# A minibinder against a TFIIEalpha/SarR/Rpc3 HTH domain-containing protein

Target sequence: MKKLFVKALINVFGMDKEDAVAVARTVENVFDGKEEVEDMSIDKHVRSLFYELHRERLLKLRREEYKKKGKYIRKYYWSFNYEAIREEAYREHKEDEYRIYHRLPESAWLVHSYTT

Starting binder sequence: SIIEPAYERLAARMRSILRRVIAGESISDEEKDRVVINLGQPIIDMPDDEARASVRRNLREFGLSDAEADAFMAKIDAQGAETLQALYRVVDSL

Co-folded model of the target and the binder:
């Protein structure tokens, strides 16, 4: 699964392999072999990465509601979307406007973002 | 690293969503979840006064102005409930 996840990251985000491996390691360390991880346990900067992955369907988000001391509490759980990861890892690569657009950020961010 | 650009994109998206909440505009179920996760999860176990301050501080950290943060908190205060429950009500109403 890590190799497929790395390939999916490269294909979806246009990142180089070294960055994709670092992202995959970060995400896998958060899961630590578990099928789900509770959102409250995730550092807020890592959580921002999870949102990007979820936006591209590589992660799933599940909501749970429960009653604690008379109050309704919402908890959220992250999991890998293995089917989407497999789909993106095996997608035939080709240049298109979508990939160019995503590599040209809302500003001239592209050059600085890959190096920091 | 890739983390800093992801955080900036999160902040920009959150500002857009939060401004629509202030305006009373409809937001998607996914967007509702993002508001609850980013503003509600941190306050689950806080006393209410600390919870309210935390929400306002997080709004400012995402880049909303003082006026925008005040407008959001006015919607929270109008619910007549403790902050977490008020947040859920505001989000669910959209």
């Amino acid at each position: 699964m890590k190799k497929l996840f790395v390939k999916a990251l490269i294909n979806v985000f246009g990142m180089d392999k070294e960055d994709a491996v670092a992202v995959a390691r970060t995400v896998e360390n958060v899961f630590d072999g578990k099928e789900e991880v509770e959102d409250m346990s995730i550092d807020k900067h890592v959580r921002s990465l999870f949102y990007e992955l979820h936006r591209e369907r590589l992660l799933k988000l599940r909501r749970e509601e429960y009653k604690k001391k008379g109050k309704y509490i919402r908890k959220y759980y992250w999991s890998f979307n293995y089917e989407a990861i497999r789909e993106e890892a095996y997608r035939e690569h080709k240049e298109d406007e979508y990939r160019i657009y995503h590599r040209l950020p809302e500003s001239a961010w592209l050059v600085h973002s890959y190096t920091t | 690293s890739i983390i800093e650009p992801a955080y900036e994109r999160l902040a920009a998206r959150m500002r857009s969503i939060l401004r629509r909440v202030i305006a009373g505009e409809s937001i998607s179920d996914e967007e509702k979840d993002r508001v609850v996760i980013n503003l509600g999860q941190p306050i689950i176990d806080m006393p209410d006064d600390e919870a309210r301050a935390s929400v306002r501080r997080n709004l400012r950290e995402f880049g909303l102005s003082d006026a925008e943060a005040d407008a959001f908190m006015a919607k929270i205060d109008a619910q007549g409930a403790e902050t977490l429950q008020a947040l859920y009500r505001v989000v669910d109403s959209l």

The target was a TFIIEalpha/SarR/Rpc3 HTH domain-containing protein, or possibly one domain of it, and the binder was a helical design of 94 residues. The site had a helical part, including target Asp39, Met40 and a stretch from Lys44 to Arg55, and a strand part, including target Leu61, Lys68 and a stretch from Lys71 to Tyr76. Binder helix 1 lay against the helical part, helix 5 met the strands, and helix 2 spanned both.

All structures and binding changes described here were predicted by computation, and none was observed in an experiment. Each mutant was made from, and compared with, the best design up to that point, called the template.

## The binder's N-terminus and helices 1 and 2

The Ile44Asn mutant showed essentially unchanged predicted binding. Ile44, in binder helix 2, had rested against target Ile73, and the polar asparagine did the same. Binder Gln41 gained hydrogen bonds to target Asp39 and the Tyr76 backbone, while the backbone of binder Tyr7 lost its bond to target Ser48. These changes may have offset each other, and the starting design remained the template.

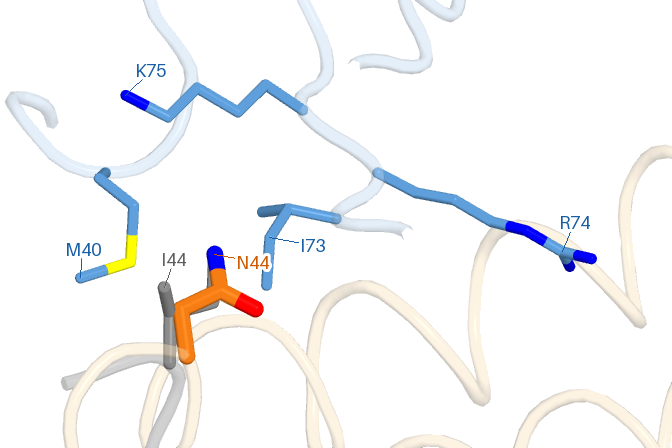
Ile44Asn near target Met40, Ile73, Arg74 and Lys75, with the old side chain in gray, the new one in orange and target residues in blue. Only one of the repeated predictions is pictured each time, with dashes for its possible hydrogen bonds; only those that persist from model to model count as bonds in the text.

When Ile2Val and Tyr7His were introduced, modelled binding stayed about the same, and neither was kept. In the N-terminal loop, the shorter valine only grazed target Val23. In helix 1, histidine lay against target Lys44 and His45, whereas tyrosine had met His45 and Ser48. The binder shifted on the target, which may have accommodated the smaller side chains.

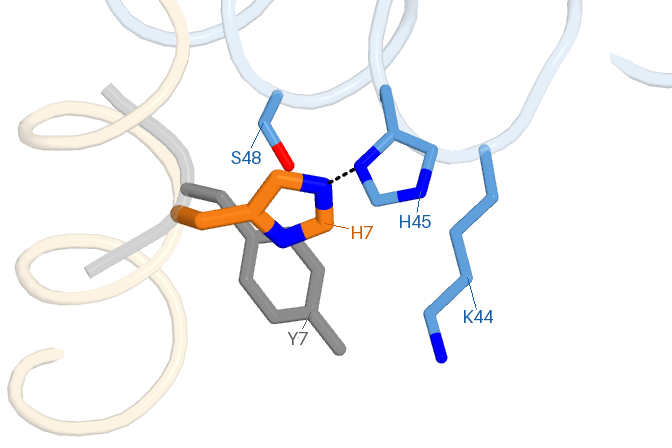
Tyr7His beside target Lys44, His45 and Ser48.

Ile2Glu with Gln41Gly had no appreciable effect on predicted binding, so the template stood. Position 2 let go of target Val23, and glycine in helix 2 gave up most of the glutamine's packing against target Met40 and Tyr76. New contacts, including binder Pro42 against target Met40, may have compensated.

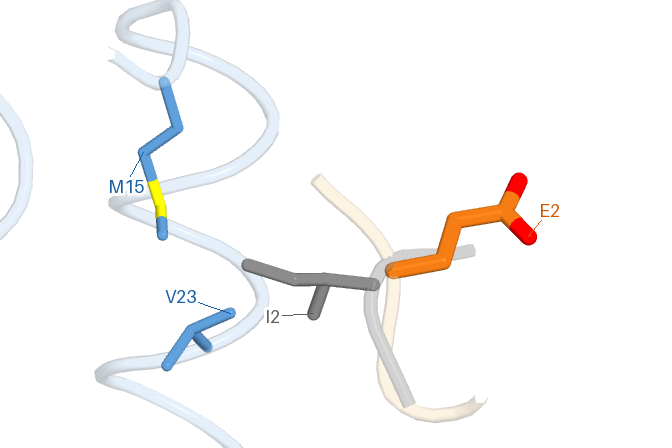
Ile2Glu with target Met15 and Val23.

Upon Arg34Met, the complex was predicted to form more readily, and this mutant became the template. Both side chains reached from helix 2 to target Tyr51. Methionine is flexible and uncharged, so it plausibly covered the aromatic ring without the cost of partly burying a charge. The gain came despite the loss of a salt bridge between binder Arg13 and target Glu52.

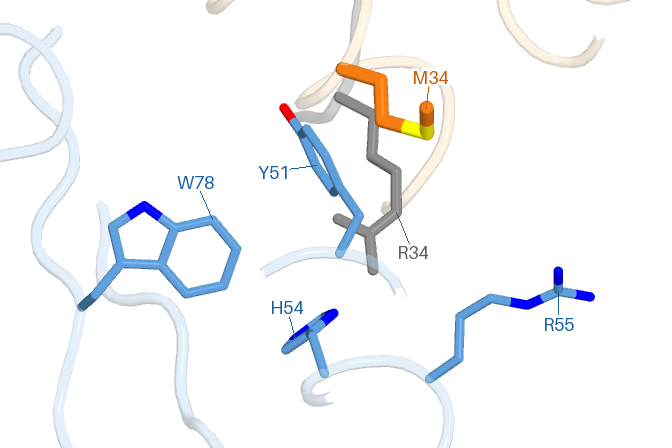
Arg34Met among target Tyr51, His54, Arg55 and Trp78.

## Around target His54 and Lys71

For the mutant carrying Glu30Arg and Glu82Asp, the computed strength of binding persisted, and the template was retained. Position 30 in helix 2 leaned on target His54 with either charge. In a binder loop, the shorter Asp82 preserved the packing and salt bridge that glutamate had made with target Lys71, as might be expected of an exchange between acids.

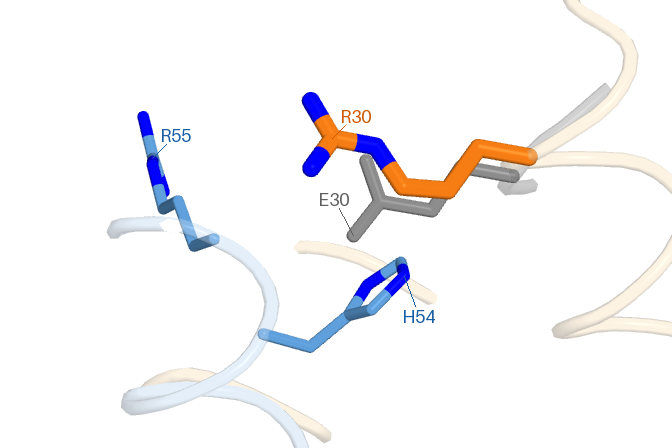
Glu30Arg next to target His54 and Arg55.

The Glu82Gly and Gln85Asp mutant showed about the same predicted binding and was not carried forward. Glycine removed the salt bridge to target Lys71. In helix 5, aspartate lost the glutamine's contact with that lysine and its hydrogen bond to the backbone of target Tyr72. These interactions apparently added little here, perhaps because water competes well for such polar groups.

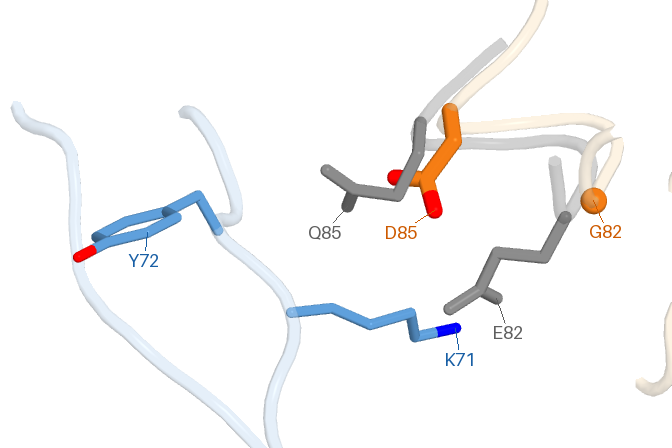
Gln85Asp and Glu82Gly with target Lys71 and Tyr72.

## The target's helices and the neighboring strands

When Ala6Pro and Gln41Glu were introduced, predicted binding improved, and both entered the template. Proline, which often suits the start of a helix, settled against target Ser48, which alanine had only brushed from helix 1. Glu41 packed against target Asp39 and Met40 and hydrogen bonded to the backbone of target Met40 and Tyr76, whereas glutamine had simply touched Met40. A carboxylate accepts hydrogen bonds well, which may have outweighed the nearby negative charge of Asp39. This mutant alone could not divide the credit between the substitutions.

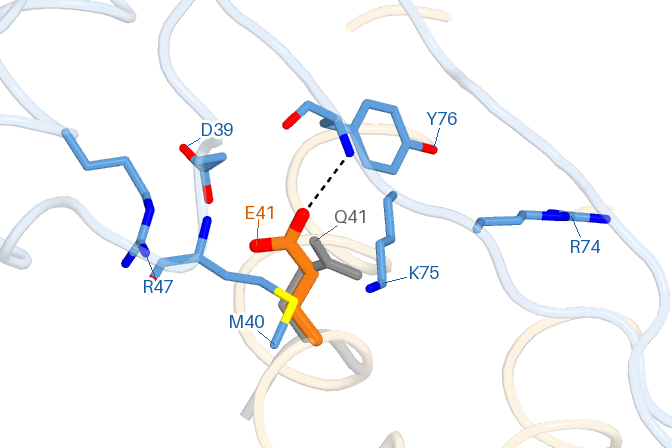
Gln41Glu among target Asp39, Met40, Arg47 and Tyr76.

Asn38Arg with Leu84Phe was about neutral for computed binding, and neither was adopted. Arg38 in helix 2 turned a glancing contact with target Tyr51 into packing and a hydrogen bond, but brought a positive charge near target Arg47. The larger Phe84 in helix 5 reached target Lys71 and Ile73. The binder also moved, separating its Tyr7 from target Lys44 and His45, so gains and losses may have balanced.

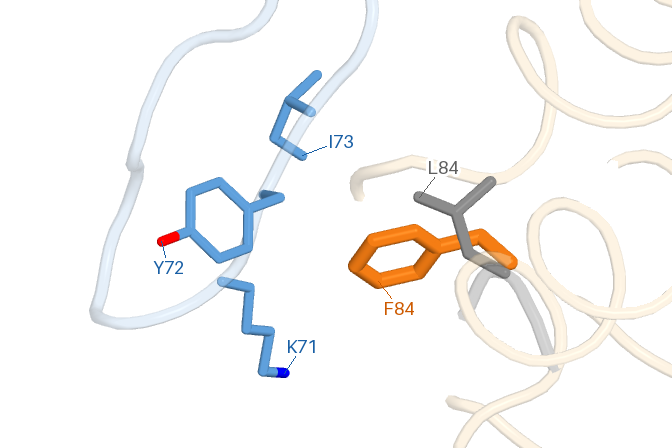
Leu84Phe near target Lys71, Tyr72 and Ile73, with the old binder superimposed on the new pose.

Upon Tyr7Thr and Glu41Trp, the complex was predicted to form less readily, and the pair was dropped. The small threonine kept contact with target Lys44 but lost His45. Tryptophan lay on target Met40 without the glutamate's backbone hydrogen bonds, and the binder changed position. Either the missing ring at position 7 or the exchange of an acid for a bulky ring at 41 could have been responsible.

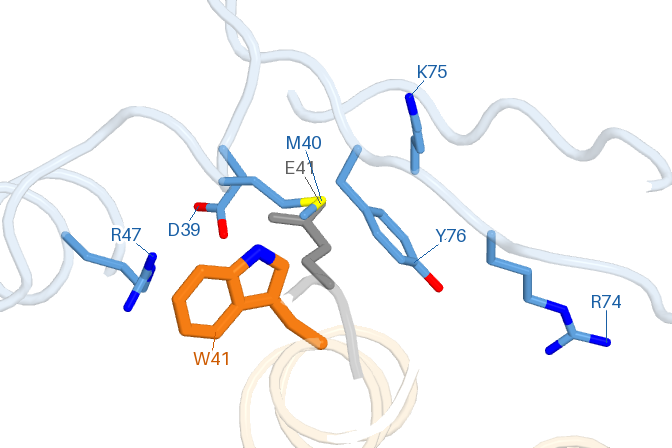
Glu41Trp with target Asp39, Met40, Arg47 and Tyr76.

For the Ala11Lys and Glu30Asp mutant, the predicted strength of binding grew, and it became the template. Position 11 in helix 1 had no stable contact with the target before or after. Glu30 had skimmed target His54 and Arg55, and aspartate skimmed only His54, while binder Ile37 lost contact with target Arg47. The contacts did not explain the improvement, and neither substitution was tested alone.

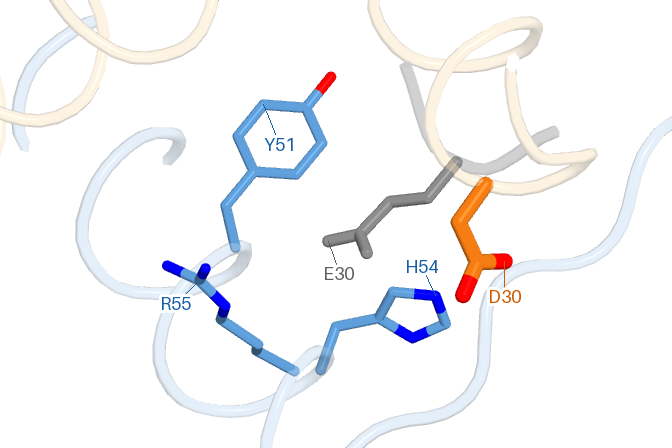
Glu30Asp beside target Tyr51, His54 and Arg55.

The Pro6His and Tyr88Gln mutant showed little change in modelled binding, leaving the template in place. Histidine extended beyond target Ser48 to Leu49 and Glu52, hydrogen bonding to the latter. In helix 5, Tyr88 had covered target Tyr72, Ile73 and Arg74 and bonded to the Arg74 backbone. Glutamine kept the Arg74 packing and bonded to the Tyr72 backbone instead. A gain at one position could have hidden a loss at the other.

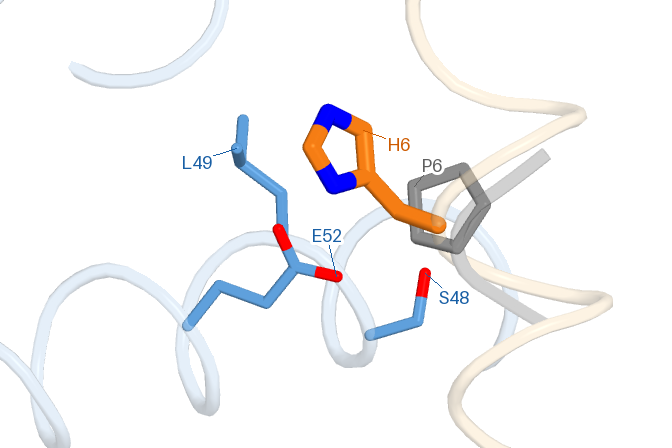
Pro6His with target Ser48, Leu49 and Glu52.

## Binder helix 2 over target Met40 and Tyr76

When Glu41Arg and Glu82Gln were introduced, predicted binding weakened, and both were discarded. Arginine touched target Met40 and bonded to its backbone, but placed a positive charge close to target Arg47. Gln82 lost the salt bridge to target Lys71. Since that bridge had been dispensable in the earlier mutant containing Glu82Gly, the charge reversal at 41 was the likelier cause.

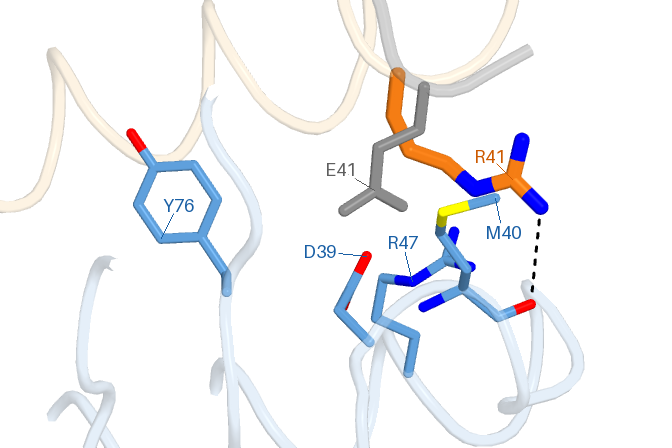
Glu41Arg near target Asp39, Met40, Arg47 and Tyr76.

Arg13Lys with Ile37Glu was predicted to be strongly unfavorable and was not kept. The mutant could not be placed reliably on the target, so its contacts were unknown. In the template, Arg13 of helix 1 sat near the like-charged target Arg55, and Ile37 of helix 2 nestled against target Leu61 and Tyr76. Lysine conserved the charge at 13, so putting a carboxylate on that hydrophobic patch seemed the more probable cause, although it was not tested separately.

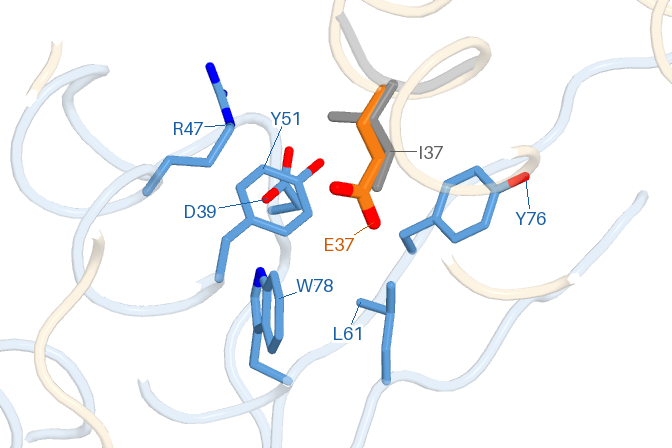
Ile37Glu overlaid on the earlier design's pose, with target Tyr51, Leu61, Tyr76 and Trp78.

Upon Glu41Gln, the modelled complex formed less readily, so glutamate stayed. This reversion isolated position 41 and supported a contribution from the acid itself. Glutamine retained target Met40 but lost Asp39. Binder Asp33 also lost its hydrogen bond to target Tyr76, and binder Ile44 its contact with target Met40. The backbone hydrogen bonds first seen for Glu41 were not evident in this template, so its advantage may instead have involved attraction to nearby target Arg47 or better seating of helix 2.

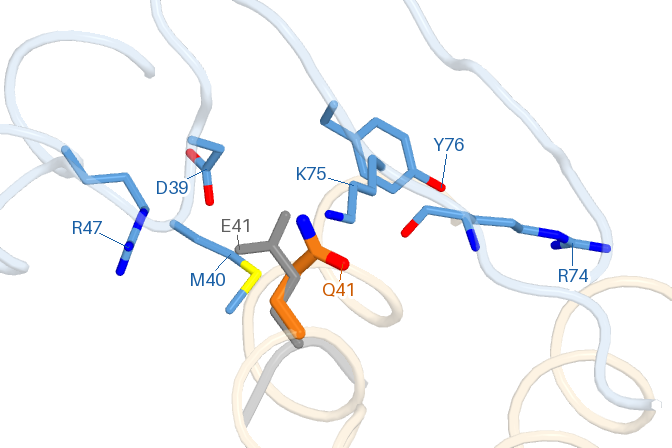
Glu41Gln among target Asp39, Met40, Arg47 and Tyr76.

## The periphery and the target's strands

For the Ile2Leu and Leu84Val mutant, the predicted strength of binding held roughly steady, and the template was unchanged. The original residues had made only faint contact with target Val23 and Tyr72, respectively, and their replacements made no lasting contact. Both positions appeared peripheral. The accompanying loss of a hydrogen bond from binder Asn38 to target Tyr51 was also tolerated.

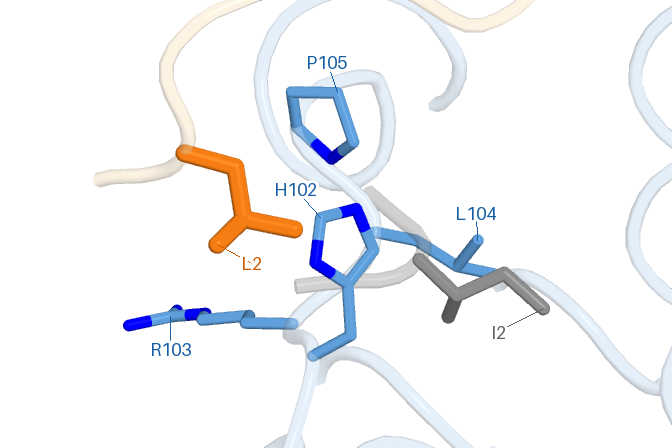
Ile2Leu with target His102, Arg103, Leu104 and Pro105, the old binder superimposed on the new pose.

The Ile44Trp mutant showed much the same computed binding and was not adopted. Tryptophan kept the isoleucine's contacts with target Met40 and Ile73, reached target Lys75, and added a backbone hydrogen bond with target Lys71. Together with Ile44Asn, this suggested a permissive position where covering more surface brought no net benefit.

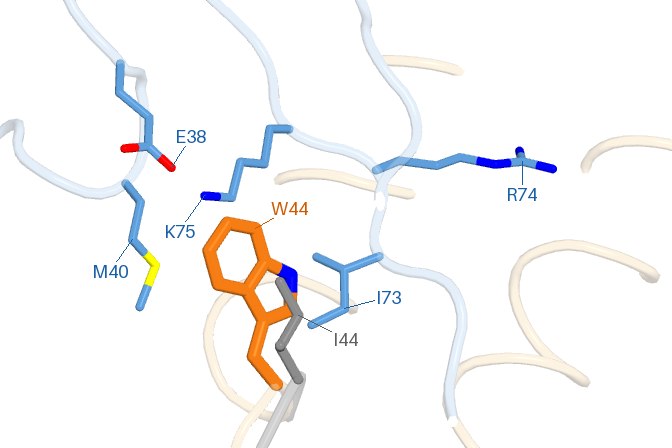
Ile44Trp beside target Glu38, Met40, Ile73, Arg74 and Lys75.

When Asp45Leu was introduced, binding was predicted to stay about the same, and aspartate was retained. This loop residue had formed a salt bridge with target Lys68, whereas leucine found no consistent partner. The ion pair probably did little more than repay the cost of taking its charges partly out of water.

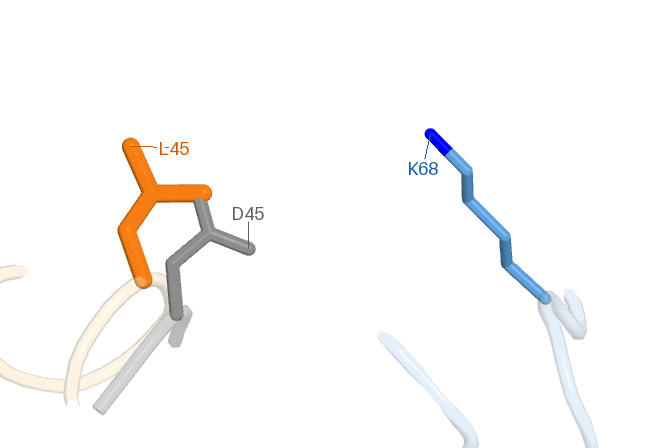
Asp45Leu with target Lys68.

Tyr88Trp was unfavorable for predicted binding, so tyrosine stayed. Tryptophan still covered target Tyr72, Ile73 and Arg74 but lacked the hydrogen bond to the Arg74 backbone. Binder Gln85 also lost its bond to the target Tyr72 backbone, and binder Glu82 its packing against target Lys71. Glutamine at 88 had offered an alternative backbone bond, whereas the larger ring offered none and may have displaced its neighbors.

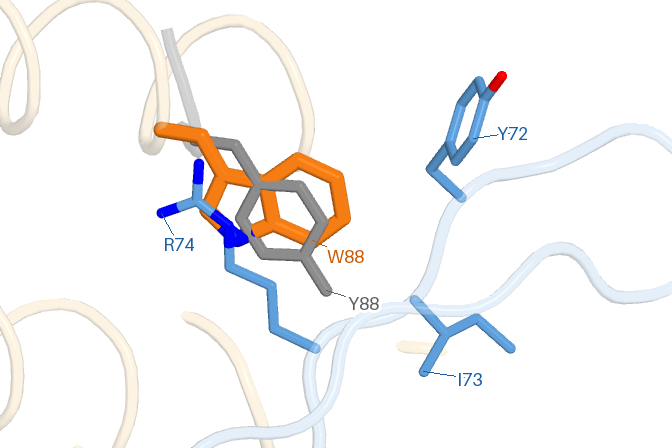
Tyr88Trp against target Tyr72, Ile73 and Arg74.

Upon Asp33Met and Tyr88Gln, the complex was expected to form less readily, and the template was kept. Methionine in helix 2 spread across target Tyr51, Leu61 and Tyr76 but gave up the aspartate's hydrogen bond to Tyr76. Gln88 again touched target Arg74 and bonded to the Tyr72 backbone. Its earlier tolerance pointed toward Asp33Met as the cause, although Pro6His might have masked a cost on that occasion.

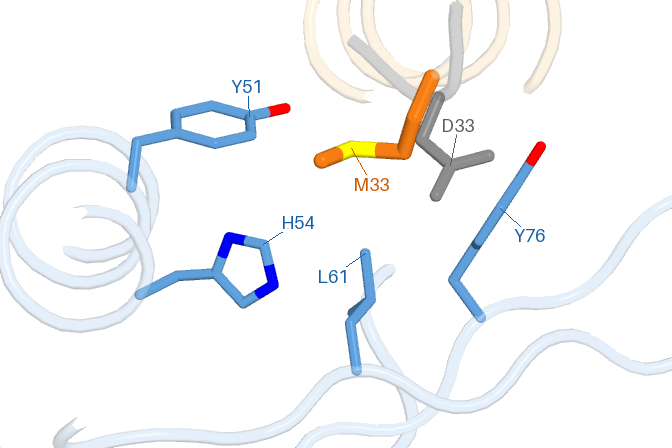
Asp33Met among target Tyr51, His54, Leu61 and Tyr76.

## The interface as a whole

The best design carried Ala6Pro, Ala11Lys, Glu30Asp, Arg34Met and Gln41Glu. Its predicted binding was far better than that of the starting design, and its interface was modelled with confidence.

Final binder sequence: SIIEPPYERLKARMRSILRRVIAGESISDDEKDMVVINLGEPIIDMPDDEARASVRRNLREFGLSDAEADAFMAKIDAQGAETLQALYRVVDSL

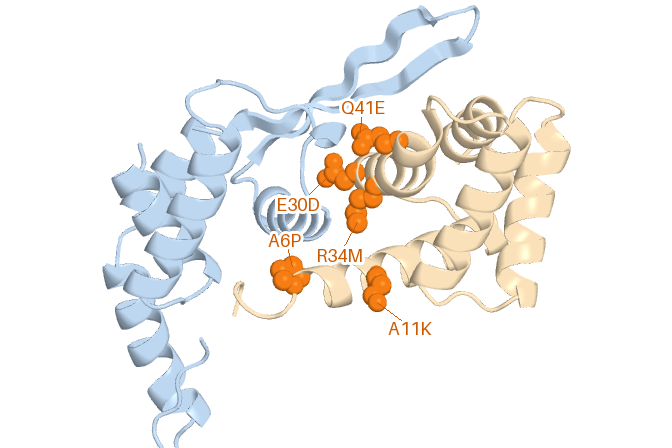
The final complex, with the target in pale blue, the binder in pale orange and the side chains that differ from the start as orange spheres.

The predictions favored an interface built around binder helix 2. The clearest preferences, each supported by a single substitution, were methionine over arginine at 34, against target Tyr51, and glutamate over glutamine at 41, beside target Met40. Paired substitutions also suggested keeping hydrophobic Ile37 on target Leu61 and Tyr76, and Asp33 as a hydrogen bond partner for that tyrosine. In helix 5, position 88 was well served by tyrosine, which both covered the target strand and bonded to its backbone. Binder Pro6, Lys11 and Asp30 accompanied predicted gains, but their individual contributions remained unresolved.

The predictions argued against tryptophan at binder position 88 and, with the uncertainty of paired substitutions, against an acid at 37, arginine or tryptophan at 41, and methionine at 33. Binder positions 2, 44, 45 and 84 tolerated the replacements tried, and the salt bridges to target Lys68 and Lys71 appeared dispensable. Overall, modelled binding favored nonpolar packing around target Tyr51 and Leu61, flanked by well-placed polar groups, over simply adding larger side chains.